A minibinder against an ABC-type transport auxiliary lipoprotein from Sneathiella

The target is an ABC-type transport auxiliary lipoprotein component domain-containing protein from Sneathiella, and the sequence used may be a single domain of it.

Target sequence: MTLPSLRPIGRIFAILLLMAPSACGGLPGSAPTNFYILKTAVGLTADSGLSLAEGATVGIGPVQIPGYADRPQIVTFGSGAEINVSDFDHWAEPLSDAIKRVLTSNIATLIGAERVFAYPADFRPTKQSLQVAVNVIDITETGAGVARLTVRWHIKALYDNVVLARHAKTYESAATPGDYNSYANALSKLLGELSQDIAASLNGLNIS

The starting design, a helical minibinder of 72 residues: MSSSESSEAAERIARQARERLKELEKEPNFDPENNAEYHFLKYLLWMIARGEVYDYEEYYELRRRYRKLSQQ

Here is the predicted structure of the unmutated complex.
């Protein structure tokens, strides 16, 4: 009797993604939406001058963003108090999630991936666990070809909830007005700069 | 469509999207920056949370509009 070498019952793979039976073929479609992401920095290298206690870990988050930016549509500033809200150019994920993902990844490259986690995490903090909380005050293109990122961050000892440091800085880079790819790339660059400043601000902190 | 039926459909869609995200995140060499399916699923969950995708018809319309999924 030869082996029945291939009788997979094999419907196990059938399910996947919704194969929608109510396709609306023939209806007029909406105009396409363009989607943009923030990217991790290229060329970051581990900071050989960084001094953290052995076994110290760093949780990145939460990240808060201003209400005007907390939407799918990419928002830029117009003249005066006006904003421009793009109907057809969207962030591919919630902007606060994108920022947290990029900061976590950049800082992991700078200080060692085994030291860095996205906050919150499913483990109990030790006396050597730090949290970096980020509050984005402004994130925009100014209408004059400048991408701007204004942030405050603080570093907290997670175990006893003590704030160890507070920082604030504004970052700017050129961006082509009306070019959302240029804007997203400029913001990604500014998040790289912020990541370096956050990593530097961790240097030499004493965690009792 | 009743709000109860829409709520159930949206929750089923969200649950399937979350499960698929977990699968993607486990793949060797997963790269969220260059994974169009990851971006679509994150956006879908966001639209569900905003109440903008509430049944399968809205899901299918969103999927069609997000045509870059196959071109990235």
């Amino acid at each position: 009797m030869t082996l029945p070498s291939l009788r997979p019952i094999g419907r196990i793979f059938a399910i996947l993604l919704l194969m929608a039976p109510s396709a609306c073929g023939g209806l007029p479609g909406s105009a396409p939406t363009n989607f943009y992401i923030l990217k991790t920095a290229v060329g970051l290298t581990a900071d050989s001058g960084l001094s953290l206690a052995e076994g110290a870990t760093v949780g990145i988050g939460p990240v808060q963003i201003p209400g005007y930016a907390d939407r799918p549509q990419i928002v830029t500033f117009g003249s005066g108090a006006e904003i421009n809200v793009s109907d057809f150019d969207h962030w591919a994920e919630p902007l606060s999630d994108a920022i947290k993902r990029v900061l976590t990844s950049n800082i992991a490259t700078l200080i060692g991936a085994e030291r860095v986690f996205a906050y919150p995490a499913d483990f109990r903090p030790t006396k050597q666990s730090l949290q970096v909380a980020v509050n984005v005050i402004d994130i925009t293109e100014t209408g004059a070809g400048v991408a701007r990122l204004t942030v405050r961050w603080h570093i907290k000892a997670l175990y006893d909830n003590v704030v160890l440091a507070r920082h604030a800085k504004t970052y700017e880079s050129a961006a082509t007005p009306g070019d959302y790819n240029s804007y997203a790339n400029a913001l990604s660059k500014l998040l790289g700069e912020l990541s370096q400043d956050i990593a530097a601000s961790l240097n030499g902190l004493n965690i009792s | 469509m009743s709000s109860s039926e829409s709520s159930e459909a949206a929750e089923r869609i969200a649950r399937q999207a979350r499960e698929r995200l977990k699968e993607l995140e486990k793949e060797p060499n997963f790269d969220p920056e260059n994974n169009a399916e990851y971006h679509f699923l994150k956006y879908l969950l966001w639209m569900i949370a905003r109440g903008e995708v509430y049944d399968y018809e809205e899901y299918y319309e969103l999927r069609r509009r997000y045509r870059k999924l196959s071109q990235q």

The site is built largely from strands and loops. The target offers nonpolar surface at Phe35, Ile37, Pro72 and Ala92, polar groups at Thr40 and His90, and charges at Glu93, Asp97 and Arg101. The binder faces it with helix 2, the loop before that helix, and part of helix 3.

Every statement about binding here rests on a computed assessment of a modelled complex, so neither structures nor outcomes are measured. Each variant is made from the baseline, the best design up to that point, and compared with it. Substitutions always refer to the binder.

1. R50Q is predicted to bind much more weakly than the starting design. Arg50, on binder helix 2, lies against the ring of target Pro72, and with glutamine there the binder cannot be placed reliably. The arginine forms no salt bridge with the target, so its contribution may lie in the surface it offers the proline.

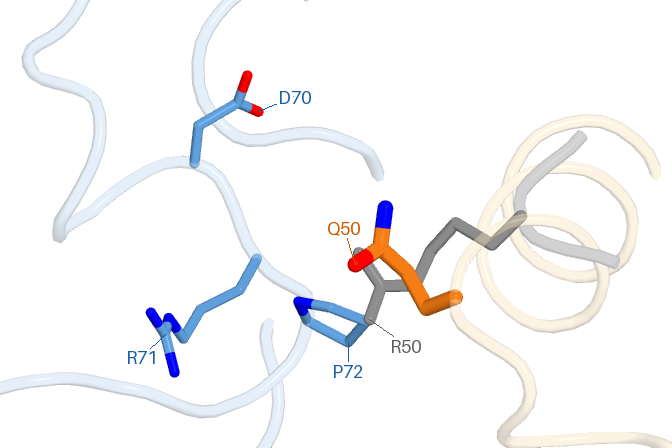
R50Q beside target Asp70, Arg71 and Pro72, with the old side chain in gray, the new one in orange and target residues in blue. Here and below, any dashes link polar atoms that lie close in one sampled model; only those that persist from model to model count as bonds in the text.

2. Y43F is predicted to be very harmful. Binder Tyr43, on helix 2, touches target Phe35, His90 and Ala92, with a hydrogen bond to His90 and a main-chain one to Ala92. Phenylalanine keeps the ring and lacks only the hydroxyl, yet no dependable complex emerges. This suggests that the bond to His90 helps fix the binder in place.

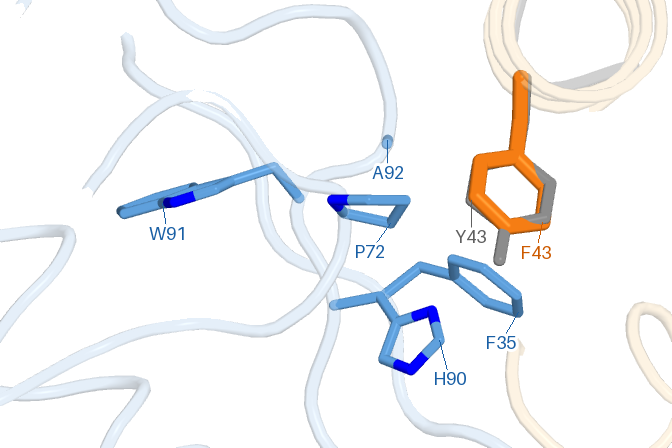
Y43F superposed on the earlier pose, with target Phe35, His90 and Ala92.

3. With W46F, predicted binding is far weaker. Trp46 of binder helix 2 spreads across target Arg71, Pro72, Trp91, Glu93 and Pro94, whereas the variant has no well-defined position. A single ring probably cannot bridge these two stretches of target chain as the broader indole does.

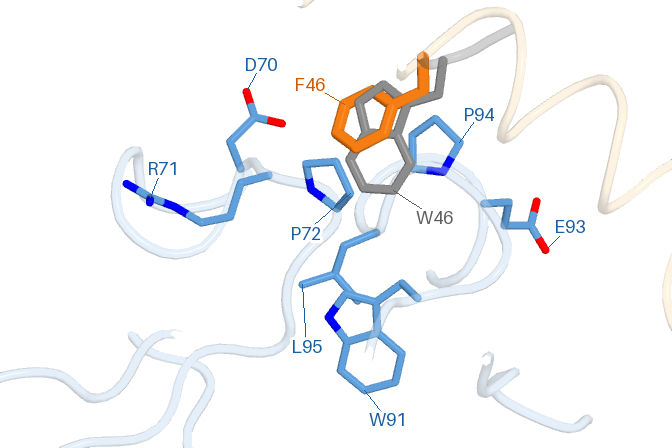
W46F among target Arg71, Pro72, Trp91, Glu93 and Pro94.

4. R67M is expected to bind much more weakly. Arg67, on binder helix 3, only grazes target Pro32, yet the methionine variant's placement is uncertain. The substitution removes a positive charge, but so marginal a contact does not explain so large a loss.

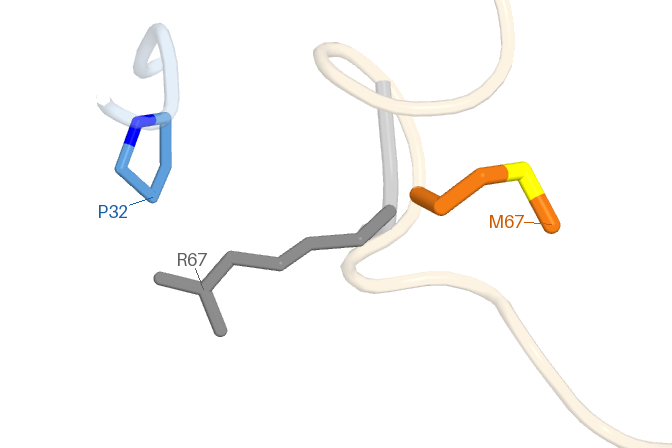
R67M overlaid on the earlier pose, near target Pro32.

5. P32S is predicted to be harmful. The binder's own Pro32, in the loop before helix 2, has no persistent contact with the target in the baseline, and the serine variant gives no trustworthy complex. Proline restricts the backbone, so it may steady the neighbouring binder Glu33, which hydrogen-bonds to target Thr40 and forms a salt bridge with target Arg101.

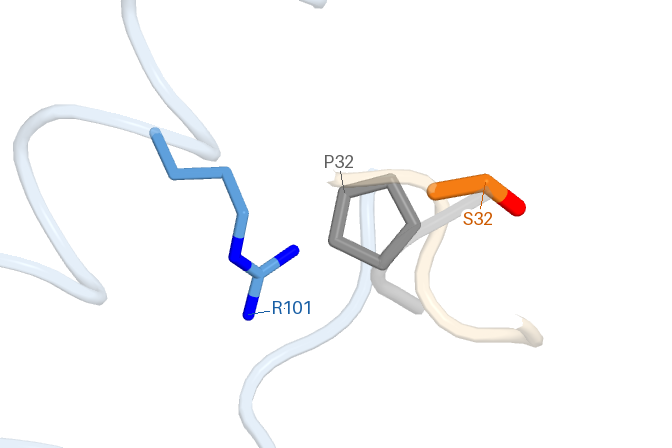
Binder substitution P32S, with target Arg101.

6. Y59W and Y66W together are predicted to weaken binding greatly. Both lie on binder helix 3, where Tyr66 rests on target Phe35 and Tyr59 makes no lasting contact. The variant has no clear binding mode. An indole may be too bulky beside target Phe35, though either substitution could be responsible.

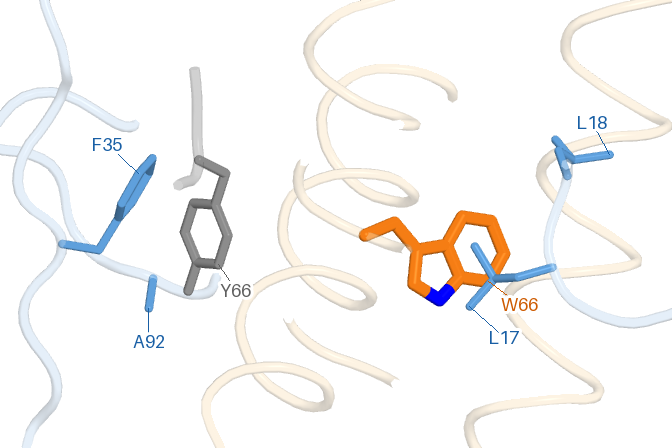
Y66W superposed on the earlier pose, with target Leu17, Leu18, Phe35 and Ala92.

7. R50N is predicted to bind more weakly. The contact between binder Arg50 and target Pro72 again gives way to an uncertain arrangement. Neither neutral amide stands in for arginine, but the shorter asparagine costs less than glutamine, so length alone cannot be the reason.

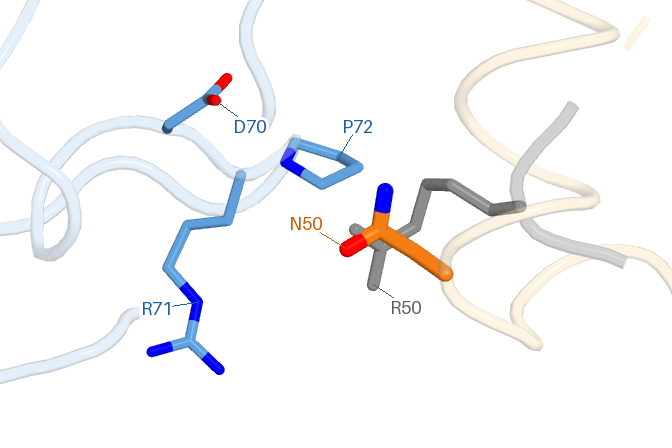
R50N next to target Asp70, Arg71 and Pro72.

8. For R65L, the prediction is much weaker binding. Arg65 of binder helix 3 leans on target Ser30, and the leucine variant cannot be located with confidence. A long, charged side chain becomes a shorter, nonpolar one, but the contact with serine offers little explanation for the size of the effect.

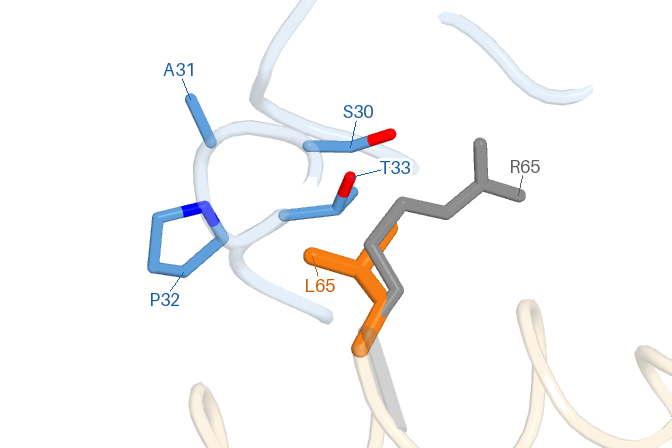
R65L overlaid on the earlier pose, along target Ser30, Ala31, Pro32 and Thr33.

9. The pair I13M and Y59H is predicted to be harmful. Neither binder Ile13, on helix 1, nor Tyr59, on helix 3, consistently touches the target, and the variant's orientation is unresolved. An indirect effect on the binder's fold is possible, but the contacts supply no cause.

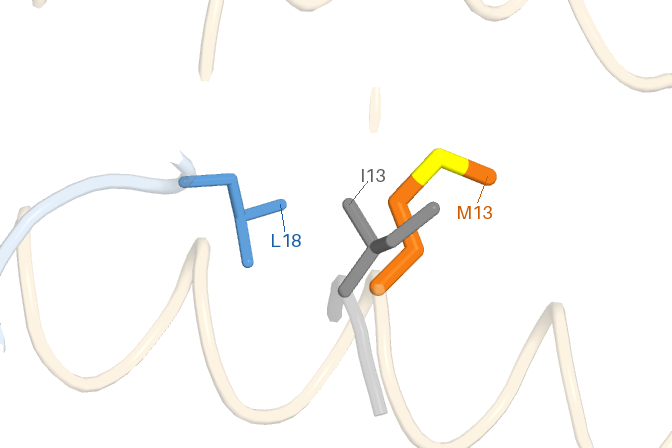
I13M superposed on the earlier pose, with target Leu18.

10. H39F is predicted to bind much more tightly and becomes the baseline. On binder helix 2, His39 meets only target Ile37. Phe39 keeps that contact and, as the binder resettles, also reaches target Ala92, Glu93 and Arg101. A larger, nonpolar ring plausibly suits a patch formed by isoleucine, alanine and the hydrocarbon stems of charged side chains.

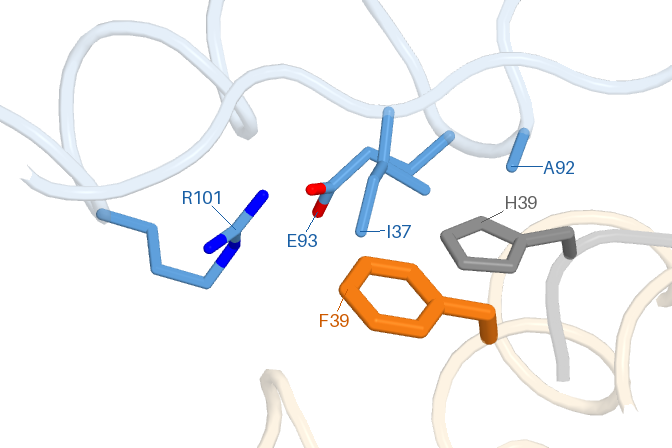
H39F among target Ile37, Ala92, Glu93 and Arg101.

11. E58N with Y66M is predicted to bind far more weakly than the new baseline. On binder helix 3, Glu58 has no regular partner on the target, while Tyr66 lies against target Phe35. The variant yields no reliable complex. Losing the contact between aromatic rings is a reasonable explanation, but it cannot be separated from the change at position 58.

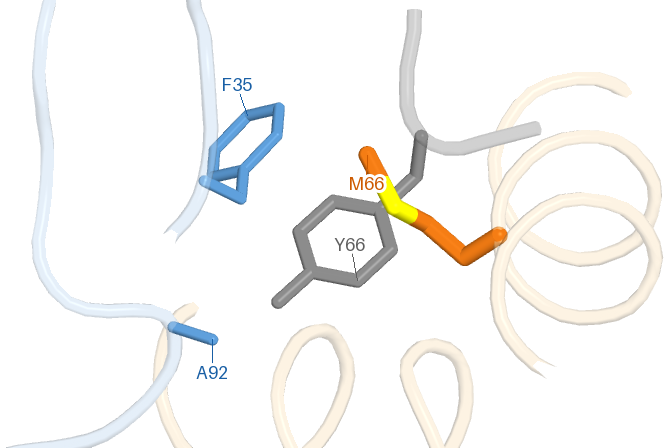
Y66M overlaid on the earlier pose, beside target Phe35 and Ala92.

12. Combining K42Y and W46L is predicted to be very harmful. In the baseline, Lys42 of binder helix 2 lies along target Glu93 and forms a salt bridge with target Asp97, while binder Trp46 covers the patch around target Pro72 and Pro94. Tyrosine cannot supply the charge, leucine offers less surface, and the variant has no settled position. The result agrees with W46F, although the share due to each substitution is unknown.

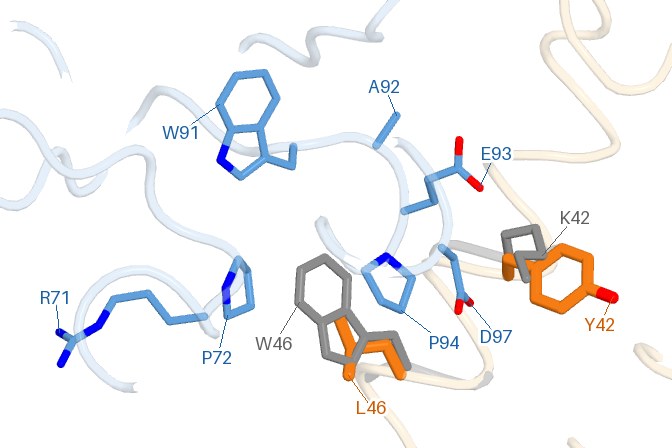
W46L and K42Y superposed on the earlier pose, with target Pro72, Trp91, Glu93, Pro94 and Asp97.

13. K68R is predicted to be harmless but brings no gain, so it is not kept. Lys68, on binder helix 3, brushes target Pro32, and in a shifted pose Arg68 rests against target Asn34. The charge is conserved, and the new contact at the edge of the site appears to add little.

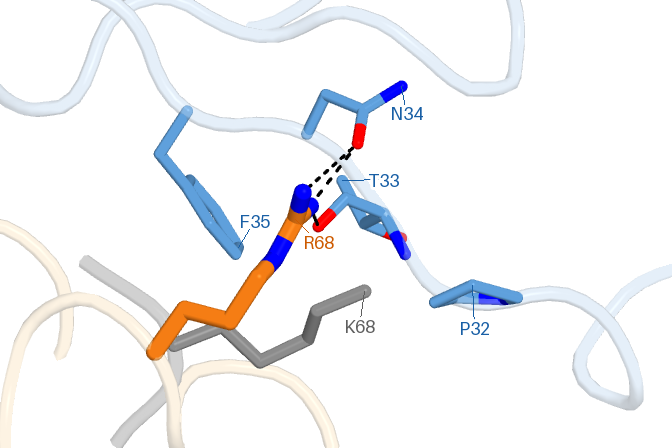
K68R near target Pro32, Thr33, Asn34 and Phe35.

14. Y66F and L69G together are predicted to be helpful, and both join H39F in the baseline. Beforehand, Tyr66 and Leu69 of binder helix 3 each press on target Phe35. Afterwards the binder shifts: Phe66 touches target Ala92 as well as Phe35, and Gly69 only skims target Thr33, Asn34 and Phe35. Removing the hydroxyl and the leucine side chain may let the ring seat better, but neither substitution can be credited alone.

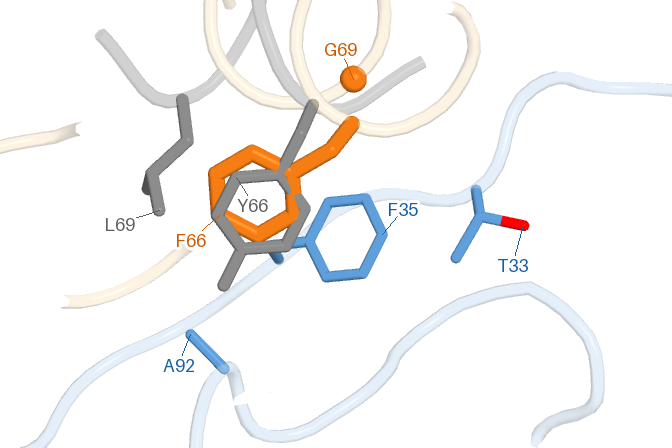
Y66F and L69G with target Thr33, Phe35 and Ala92.

15. R65V with K68R leaves predicted binding about the same, and the baseline stands. Binder Arg65 now only grazes target Thr33 and Phe35, and valine makes firmer contact with Phe35. Binder Arg68 reaches target Pro32, whereas the lysine has no steady partner. The contrast with R65L may reflect the different baseline, in which Arg65 has a smaller role, or the different substitutions.

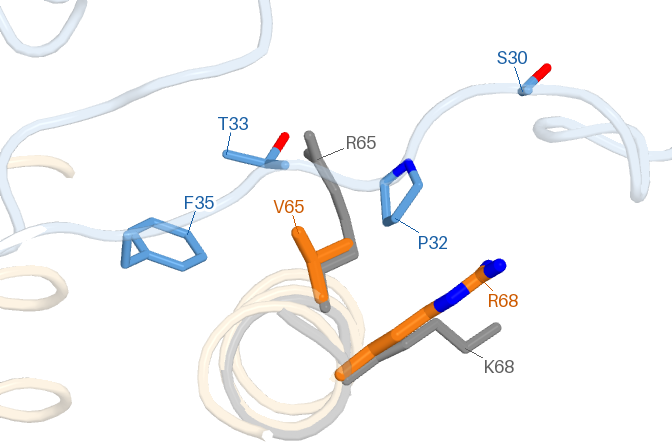
R65V and K68R with target Ser30, Pro32, Thr33 and Phe35.

16. The variant carrying Y43F and G69N is predicted to bind much more weakly. In a shifted pose, binder Phe43 touches target Phe35, Pro72 and Ala92, but the tyrosine's hydrogen bonds to target His90 and the Ala92 backbone are both gone. Binder Asn69 makes fuller contact with target Thr33 and Phe35 than glycine does, and bonds to the Thr33 backbone. Since Y43F alone is also predicted to be very harmful, the missing hydroxyl is the likelier cause.

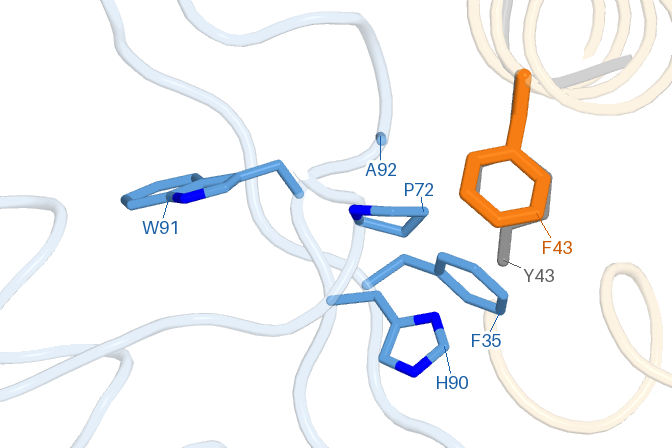
Y43F among target Phe35, Pro72, His90 and Ala92.

17. S3E and E11R are predicted to be neutral as a pair and are not carried forward. Both sit on binder helix 1 and make no lasting contact with the target before or after, although the pose moves. Their position outside the interface probably explains why the changes of charge are tolerated.

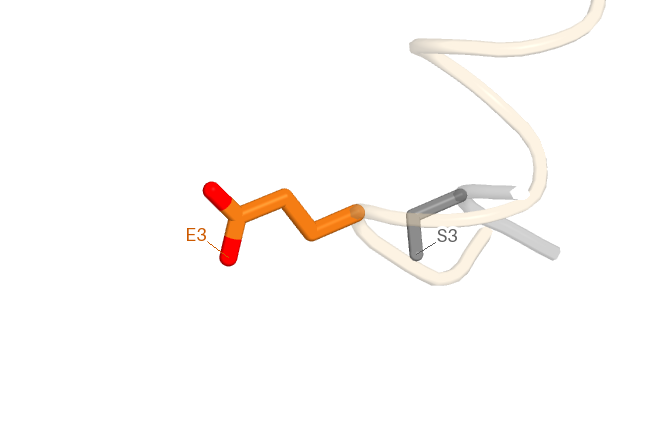
S3E, with no target residue near enough to be shown.

18. With R50Y and R65N, the binder is expected to bind more weakly, and the baseline is retained. The pose shifts, with binder Tyr50 lying on target Pro72 as arginine does. Binder Asn65 keeps a glancing contact with target Phe35 and loses the one with Thr33. Touching the proline may not be all that Arg50 contributes, though the two substitutions cannot be disentangled.

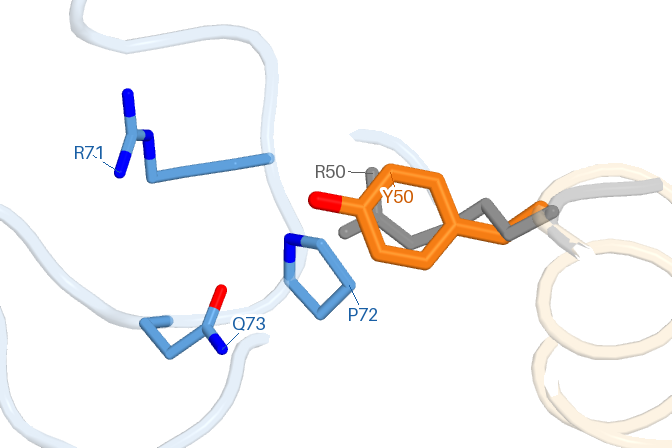
R50Y with the old binder overlaid on the new pose, beside target Arg71, Pro72 and Gln73.

The best design overall is variant 14, which carries H39F, Y66F and L69G. It is predicted to bind much more tightly than the starting design, and its interface is modelled with confidence.

Final sequence: MSSSESSEAAERIARQARERLKELEKEPNFDPENNAEYFFLKYLLWMIARGEVYDYEEYYELRRRFRKGSQQ

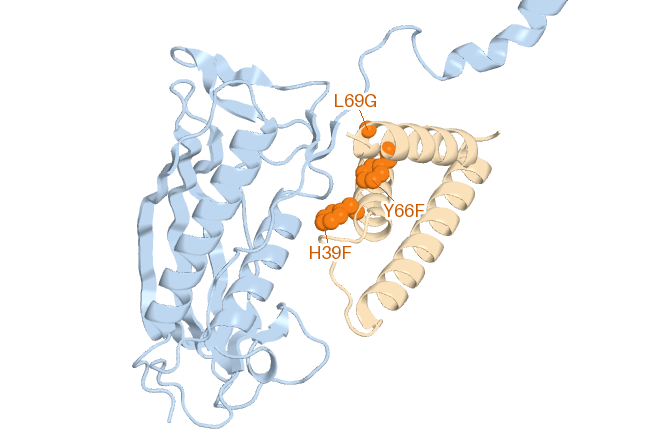
The whole final complex, with the target in pale blue, the binder in pale orange and the side chains that differ from the start as orange spheres.

The predictions favor a binder that presents a row of aromatic residues on helix 2, each with its own task. Position 39 does better with phenylalanine than histidine against target Ile37, Ala92, Glu93 and Arg101. Position 43 calls for tyrosine, whose hydroxyl can bond to target His90, and position 46 for the breadth of tryptophan across target Pro72, Trp91 and Pro94. On helix 3, the favored arrangement is Phe66 against target Phe35 and Ala92, together with Gly69.

Around this core, the modelled complex pairs binder Glu33 with target Thr40 and Arg101, and binder Lys42 with target Asp97, though neither binder residue is tested alone. Binder Met47 and Arg50 cover target Pro72, and every variant that replaces the arginine is predicted to bind more weakly. The predictions also favor keeping binder Pro32, which touches target Arg101 in the final complex, and binder Arg67, for reasons the contacts leave open. They show no gain from the changes tried on helix 1 or from extra peripheral contacts at binder positions 65 and 68. Above all, they argue against removing the hydroxyl at 43, shrinking the ring at 46 or giving up the arginine at 50.